Mutating a minibinder against a DUF4826 family protein

The binder covers a mixed surface on its target, a DUF4826 family protein from Verrucomicrobiaceae. It spans charged helical faces, a nonpolar patch rich in methionine and leucine, and neighboring strands and loops.

Target sequence, possibly one domain of the protein: MKPLCCRPGAGLISAMPKQSQSEEEQWIAEEHRKVTHFLKLQGCRNGGVEQWPTFHVFPDFALWAVQSVKHDGRAGWWAISGDVPTDYMSTDHNDHPRDALRHFSREWADVADHMRRGVEHPTLSMGSPAEWPDLAEMLQVRADALENYADDPGWED

Starting binder, 93 residues: RRELRRAVEELLSGGPDPDSPEGQEIREEARELVAEAGDREEAEDVLRWAKFLYIRRPPPPGDESLDPEEVARRNEQWAREAQANIDELLRLL

Predicted structure:
């Protein structure tokens, strides 16, 4: 018999604030710095990454609004970071955060499908063919997670 | 664990110019953390996960245009450098 956990109710209080709020704030700051640097190296001209993510699931991922250089006060890009590939997309035609999550989910599922089949994706690539079976599984899990969050009825007011 | 993952992510997320003092410090920190890893299997898992960060893409469509040939060239160079960095760290294990 396995020893019982001292705190059997911990799994039931997922919405409750935890002692790890300091850890969450540190994670947010680290992820913000990572995204800011990533966009700079990608050559993405922008007005800055918002200091707090538009949506996040600590410690899994965060979705960031990135200010446009053309339209002050408007997001020009979405960026995503965390235990996921760091990436970004235009807000054109996807200006709601749930639409951004669906966009990344579909891209990753498509890349994962190509990797499972041993076929190079036409526009996106990750790793090398020997690594693709493991990478495809990792990427698909994350694509599924984003789709589930985007489909949450809580987005609808 | 968290320290190694942070260092590797910084190294691979398109970090500072590798010839800069900051870039050299990031590389050295990652090497030290791998060399001092108490759980080599965990360190290996972190490094394999880091290959997850190699995604190459053309510039996304949008208002703020990017030179697609320059982005493609930077991403190809970045992917090559990232692969070399990860392979070097894996060899130290």
């Amino acid at each position: 018999m396995k020893p019982l956990c001292c705190r059997p109710g911990a799994g039931l209080i997922s919405a409750m604030p935890k002692q790890s709020q300091s850890e969450e704030e540190q994670w947010i700051a680290e992820e913000h710095r990572k995204v800011t640097h990533f966009l700079k190296l990608q050559g993405c001209r922008n007005g800055g990454v918002e200091q707090w993510p538009t949506f996040h699931v600590f410690p899994d991922f965060a979705l960031w609004a990135v200010q446009s250089v053309k339209h002050d006060g408007r997001a020009g890009w979405w960026a995503i970071s965390g235990d996921v590939p760091t990436d970004y997309m235009s807000t054109d035609h996807n200006d709601h955060p749930r639409d951004a999550l669906r966009h990344f989910s579909r891209e990753w599922a498509d890349v994962a499908d190509h990797m499972r089949r041993g076929v190079e994706h036409p526009t996106l690539s990750m790793g090398s063919p020997a690594e693709w079976p493991d990478l495809a599984e990792m990427l698909q899990v994350r694509a599924d997670a984003l789709e589930n969050y985007a489909d949450d009825p809580g987005w609808e007011d | 664990r968290r320290e190694l993952r942070r260092a590797v992510e910084e190294l691979l997320s398109g970090g500072p110019d590798p010839d800069s003092p900051e870039g050299q410090e990031i590389r050295e920190e990652a090497r030290e953390l791998v060399a001092e890893a108490g759980d080599r299997e965990e360190a290996e898992d972190v490094l394999r996960w880091a290959k997850f960060l190699y995604i190459r893409r053309p510039p996304p469509p949008g208002d703020e245009s990017l030179d697609p040939e320059e982005v493609a060239r930077r991403n190809e160079q970045w992917a090559r450098e990232a692969q070399a960095n990860i392979d070097e760290l894996l060899r130290l294990l």

All structures and outcomes here are computed, and none has been checked by experiment. Each mutant is made from, and compared with, the best design so far, called the working design. Mutations are always in the binder.

Mutant 1. Y54F removes the hydroxyl from a loop tyrosine that only grazes the target's Gly127. Predicted binding is about the same, and the starting sequence remains the working design. Phe54 makes similarly faint contact with target Ser125, so the hydroxyl seems to do little in this pose.

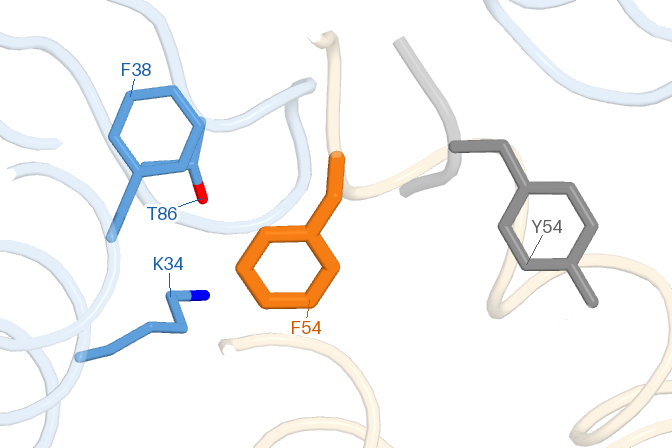
Y54F near target Lys34, Phe38 and Thr86, with the old binder laid onto the new pose, the old side chain gray, the new one orange and target residues blue. Here and below, any dashes link polar atoms that lie close in one sampled model; a bond that most other predictions lack is treated as absent in the text.

Mutant 2. K51S shortens a lysine in helix 3 that lies against the target's Glu131 and forms a salt bridge with it. The calculation has no real preference, and Lys51 stays. Ser51 hydrogen-bonds to the same glutamate, which may make up for the lost charge pair.

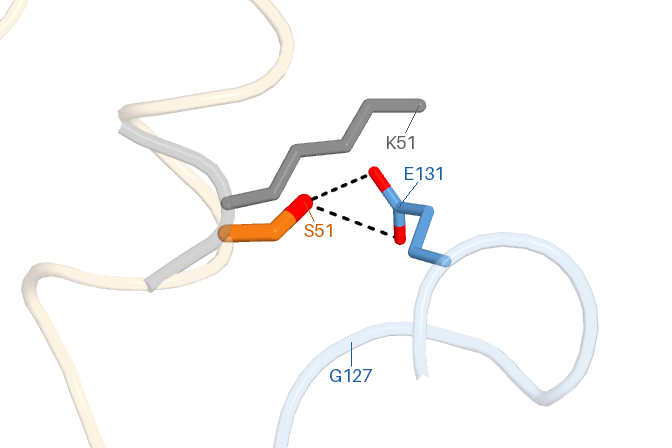
K51S beside target Gly127 and Glu131.

Mutant 3. E9L replaces a helix 1 glutamate that pairs with the target's Lys34 but also sits near the like charge of Glu31. Expected affinity holds steady, so the mutation is set aside. Leu9 hardly reaches Lys34. Removing an attraction and a repulsion together may come out even.

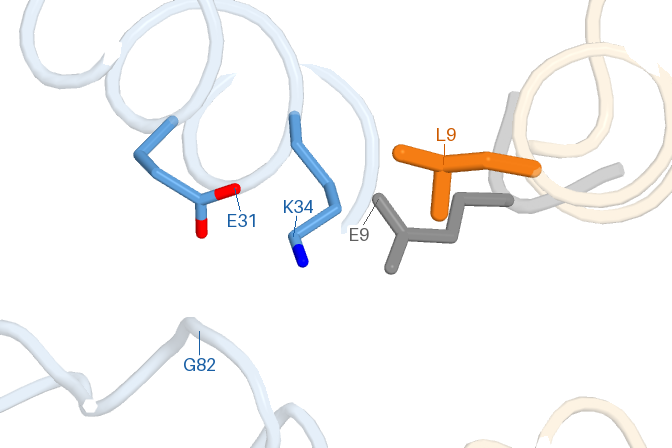
E9L with target Glu31, Lys34 and Gly82.

Mutant 4. R56Q takes the charge off a loop residue whose backbone hydrogen-bonds to the backbone of target Ser125. The mutant is about as likely to bind, by the model, and is not kept. Gln56 makes the same bond, which needs no help from an arginine's charge.

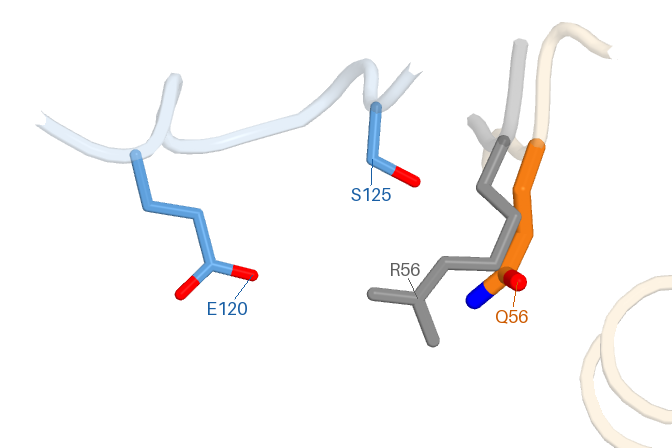
R56Q near target Glu120 and Ser125.

Mutant 5. G14T adds a small branched side chain to a loop glycine that brushes the target's His37. The two designs are level by the score, and glycine remains. Thr14 also just brushes His37, apparently fitting without adding anything useful.

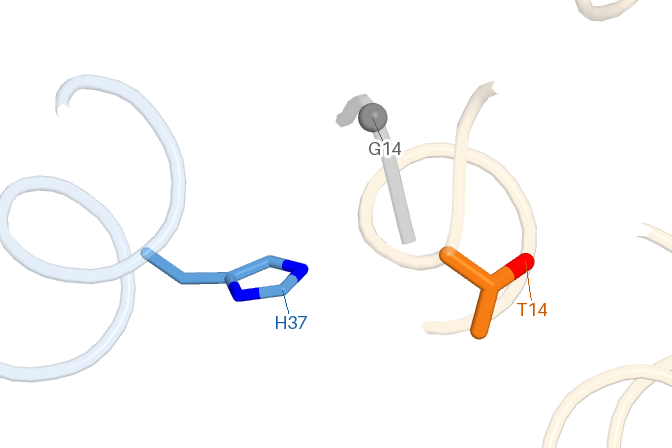
G14T beside target His37, with the old binder laid onto the new pose.

Mutant 6. E64T shortens a loop glutamate that rests against and hydrogen-bonds to the target's Ser68 and Trp77. The result is an equivalent predicted binder, leaving the working design unchanged. Thr64 gives up those partners and bonds to the backbone of target Gly43, plausibly a fair exchange in this pose.

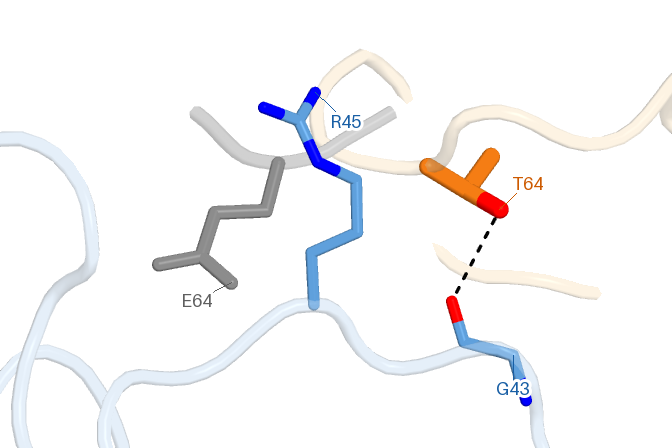
E64T near target Gly43 and Arg45, with the old binder laid onto the new pose.

Mutant 7. R56N puts a short amide in place of the arginine whose backbone pairs with target Ser125. The calculation is indifferent, and Arg56 stays. The backbone bond survives, as it does with glutamine. A salt bridge also appears between binder Asp63 and target Lys70, with no evident net benefit.

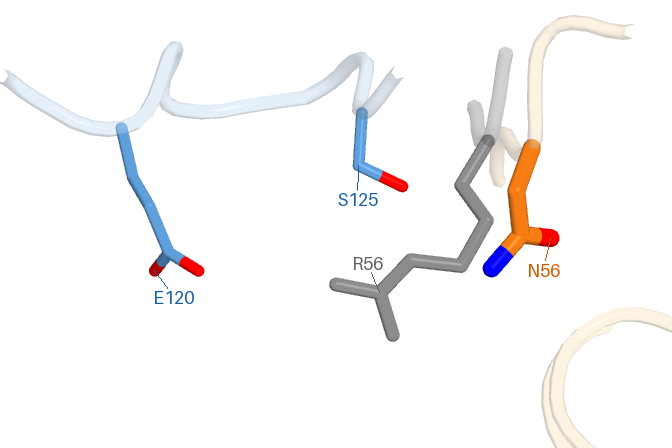
R56N near target Glu120 and Ser125.

Mutant 8. D63L replaces a loop aspartate that makes a backbone hydrogen bond to target Asp92, bringing two negative charges close. Little change in affinity is expected, and the mutation is dropped. Leu63 lies against target Trp77 instead, while binder Arg6 pairs with target Glu31. These gains may simply offset the lost bond.

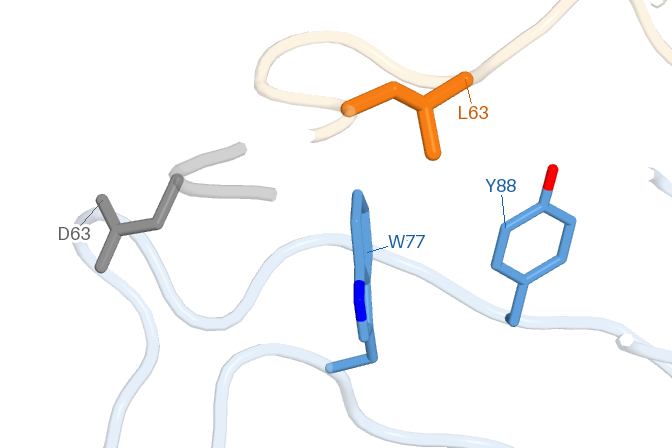
D63L with target Trp77 and Tyr88, the old binder laid onto the new pose.

Mutant 9. F52N swaps a large aromatic residue for a small polar one. Phe52, just past helix 3, nestles among the target's Val84, Pro85, Met126, Leu135, Met138, Leu139 and Arg142. The mutant is a far better predicted binder and becomes the working design. Asn52 still touches Met126 and Leu135, and adds hydrogen bonds to Glu131 and the backbone of Gly127. Meanwhile, binder Trp49 gains contact with target Pro85 and Met126, and binder Arg2 with target Pro59. The likely explanation is that asparagine satisfies the polar rim of the patch while making room for tryptophan on its nonpolar part. A residue with many contacts can still be worth changing.

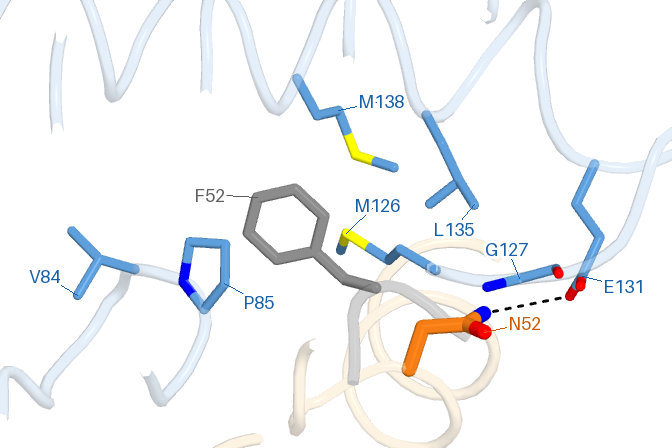
F52N among target Pro85, Met126, Gly127, Glu131, Leu135 and Met138.

Mutant 10. D63E lengthens an aspartate that, in the new working design, has a salt bridge to target Lys70 and a backbone hydrogen bond to Arg45. The model finds binding about equally likely, so Asp63 stays. Glu63 touches Ser68 and Lys70 and hydrogen-bonds to Ser68 and the backbone of Val69. Taken with the leucine result, this suggests a position that can trade partners at little cost.

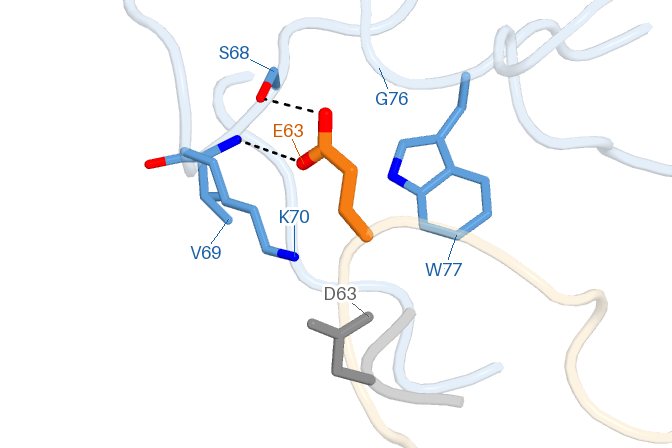
D63E beside target Ser68, Val69 and Lys70, with the old binder laid onto the new pose.

Mutant 11. L66D puts a negative charge on a loop where leucine leans on the target's Gly43 and Arg45 and bonds to Gly43 backbone to backbone. The calculation favors it, and the working design now carries F52N/L66D. Asp66 keeps both interactions with Gly43 but loses the Arg45 contact, and binder Arg74 settles against target Lys40. Aspartate may suit this positively charged neighborhood better than leucine, though it forms no salt bridge and the contacts do not fully explain the gain.

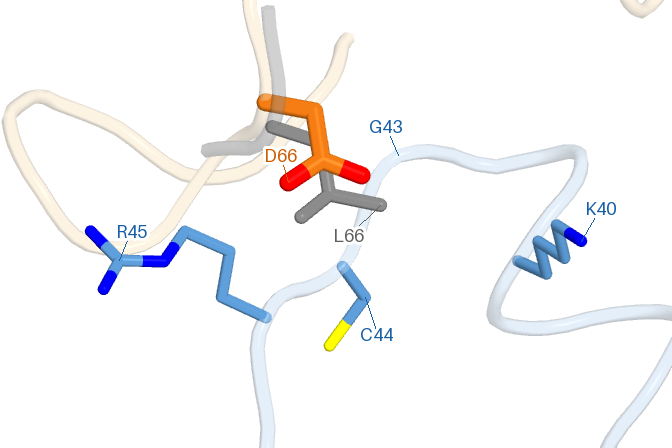
L66D with target Lys40, Gly43, Cys44 and Arg45.

Mutant 12. E10Y puts an aromatic ring in helix 1, where glutamate forms a salt bridge with the target's Arg33. This is expected to reduce affinity, so Glu10 is retained. Tyr10 lies against Glu30 and Arg33 and hydrogen-bonds to the latter, but binder Trp49 loses touch with target Pro85 and Arg142. The ring seems a poor substitute for the charge pair, and its bulk may shift the binder.

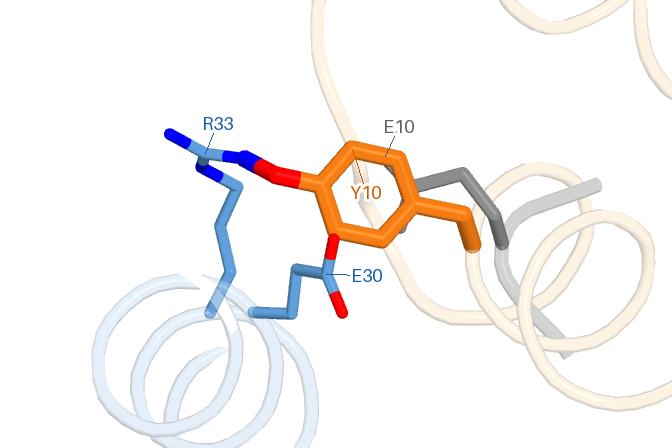
E10Y beside target Glu30 and Arg33.

Mutant 13. R56L brings a nonpolar side chain to the position that pairs with the backbone of target Ser125. It is inferior by the score and is discarded. The backbone bond persists, but binder Leu53 loses its contact with target Lys34 and a backbone hydrogen bond to Thr86. Since glutamine and asparagine are tolerated, albeit in the starting design, polarity may matter more here than charge.

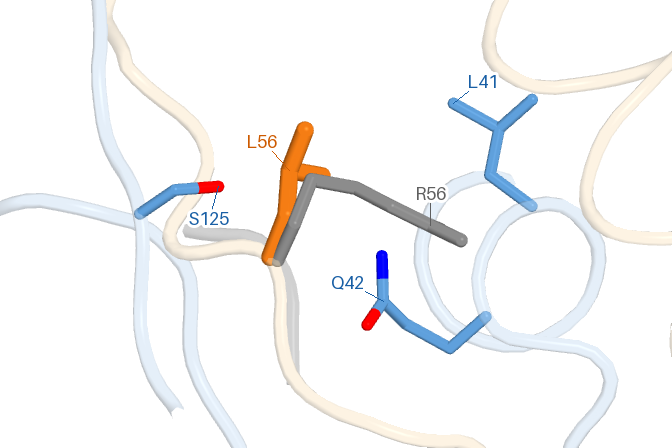
R56L with target Leu41, Gln42 and Ser125.

Mutant 14. G14D adds an acid at the glycine that skims the target's His37. The mutant is less likely to bind, by the model, and Gly14 stays. Asp14 gains a salt bridge to Lys40, along with packing and a backbone hydrogen bond to His37. However, three binder residues lose contacts with the target: Glu10 with Arg33, Ser13 with Lys34 and Arg74 with Lys40. Unlike threonine, aspartate engages the target here, apparently at its neighbors' expense.

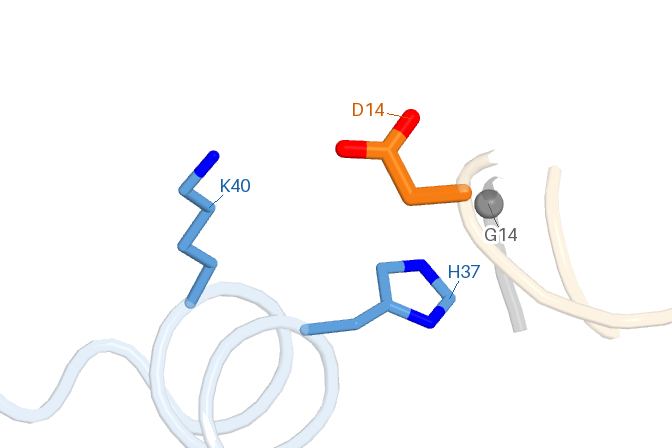
G14D beside target His37 and Lys40.

Mutant 15. E64Q neutralizes a glutamate that now rests on the target's Lys70 and Trp77, hydrogen-bonds to Ser68 and pairs with the backbone of Arg45. This gives a poorer predicted binder, which is not carried forward. Gln64 has only glancing contact with target Gly43, Cys44 and Arg45, and the Glu10 salt bridge and the Asn52 bond to target Glu131 disappear. Threonine's tolerance in the starting design argues against a strict need for charge. The cost may instead come from losing this loop's hydrogen bonds with none to replace them.

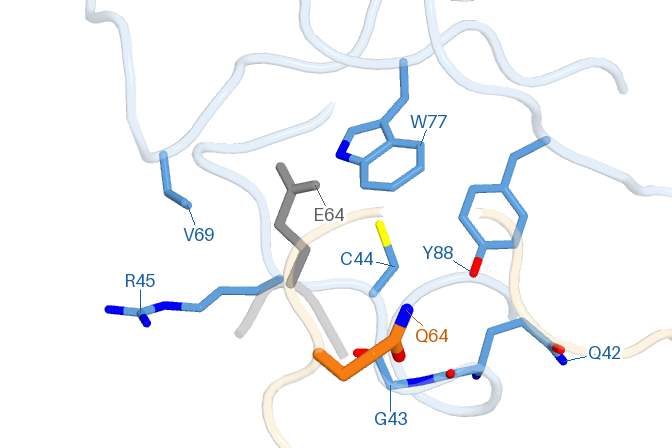
E64Q near target Gly43, Cys44, Arg45 and Trp77.

Mutant 16. V71H enlarges a helix 4 valine that sits against the target's Gly43. Predicted affinity is essentially unchanged, and valine stays. His71 touches and hydrogen-bonds to Gln42, but binder Arg57 loses its own bond to that residue, and Asn52 its bond to target Glu131. Gains and losses appear to balance.

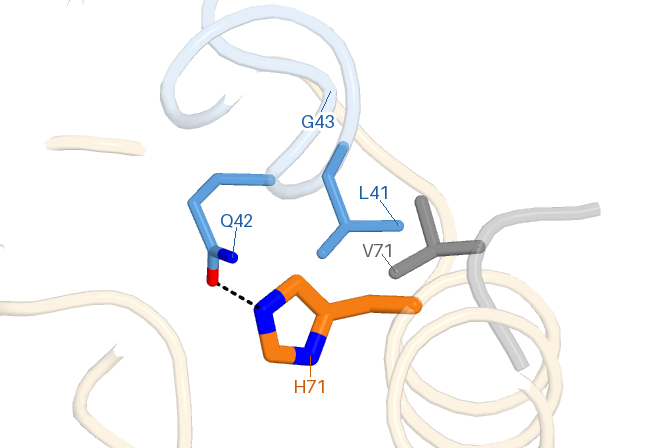
V71H with target Leu41, Gln42 and Gly43.

Mutant 17. E9V places a small nonpolar residue at the glutamate between target Lys34, which attracts it, and Glu31, which repels it. The calculation rates the two designs alike, so Glu9 remains. Val9 rests against Lys34, and binder Trp49 gains a hydrogen bond to target Asp83. As with leucine, the charge looks dispensable.

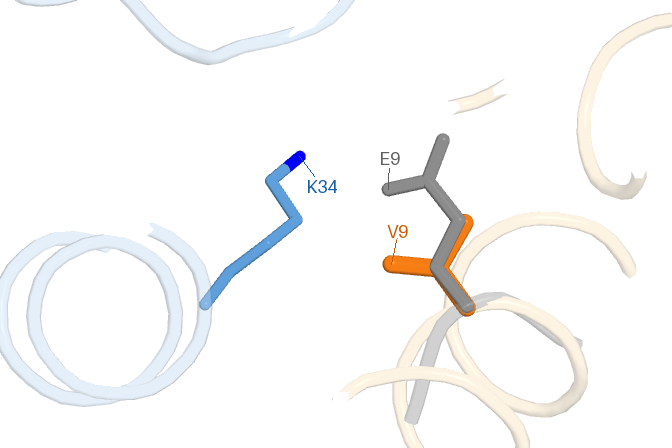
E9V beside target Lys34.

Mutant 18. R74A truncates a helix 4 arginine that lies along the target's Lys40 and hydrogen-bonds to its backbone. The calculation disfavors the mutation, and Arg74 is kept. Ala74 scarcely reaches target Leu41, while binder Glu10 loses its salt bridge and Leu53 a bond to target Thr86. Arginine's long reach probably steadies helix 4 against the end of the target's helix.

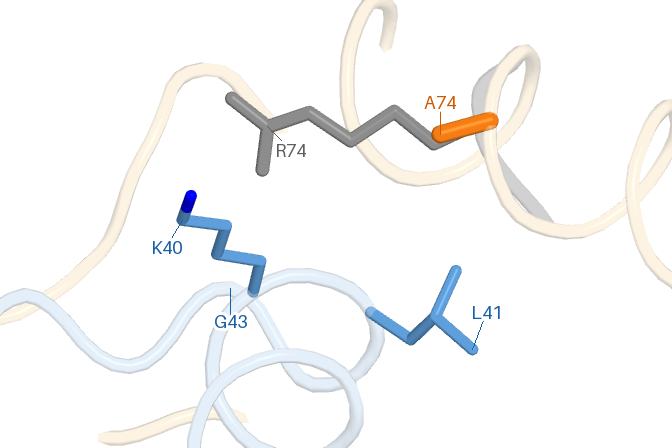
R74A with target Lys40, Leu41 and Gly43.

The best design overall is F52N/L66D, a far better predicted binder than the start, with an interface modelled with confidence.

Final sequence: RRELRRAVEELLSGGPDPDSPEGQEIREEARELVAEAGDREEAEDVLRWAKNLYIRRPPPPGDESDDPEEVARRNEQWAREAQANIDELLRLL

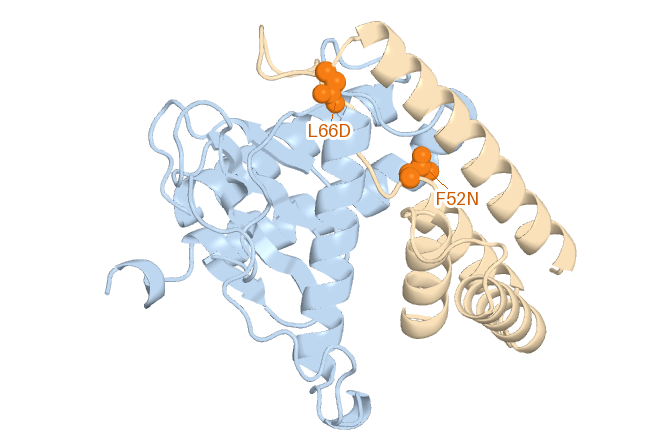
The final complex, with the target pale blue, the binder pale orange and the side chains that differ from the start shown as orange spheres.

So what does this target want? The predictions favor a large aromatic residue, binder Trp49, on the patch formed by target Pro85, Met126, Leu135 and Met138, with a small polar Asn52 beside it bonding to Gly127 and Glu131. The following loop carries much of the modelled interface. Binder Leu53 and Ile55 bond to the backbone of target Thr86, Tyr54 now packs against target His37, Phe38 and Leu41, and Arg57 pairs with target Asp87 and Glu107. These roles are read from the final structure and are not tested by mutation in that pose.

Around this core, the predictions favor binder Glu10 facing target Arg33, a polar residue at 56, a hydrogen-bonding residue such as glutamate at 64, aspartate at 66 by target Gly43, and the long Arg74 reaching the backbone of target Lys40. Binder positions 9, 51, 63 and 71 tolerate the substitutions tried. The choices to avoid, by the model, are phenylalanine at 52, tyrosine at 10, aspartate at 14, leucine at 56 or 66, glutamine at 64 and alanine at 74. A new contact seems worth having only when it does not cost the binder more elsewhere.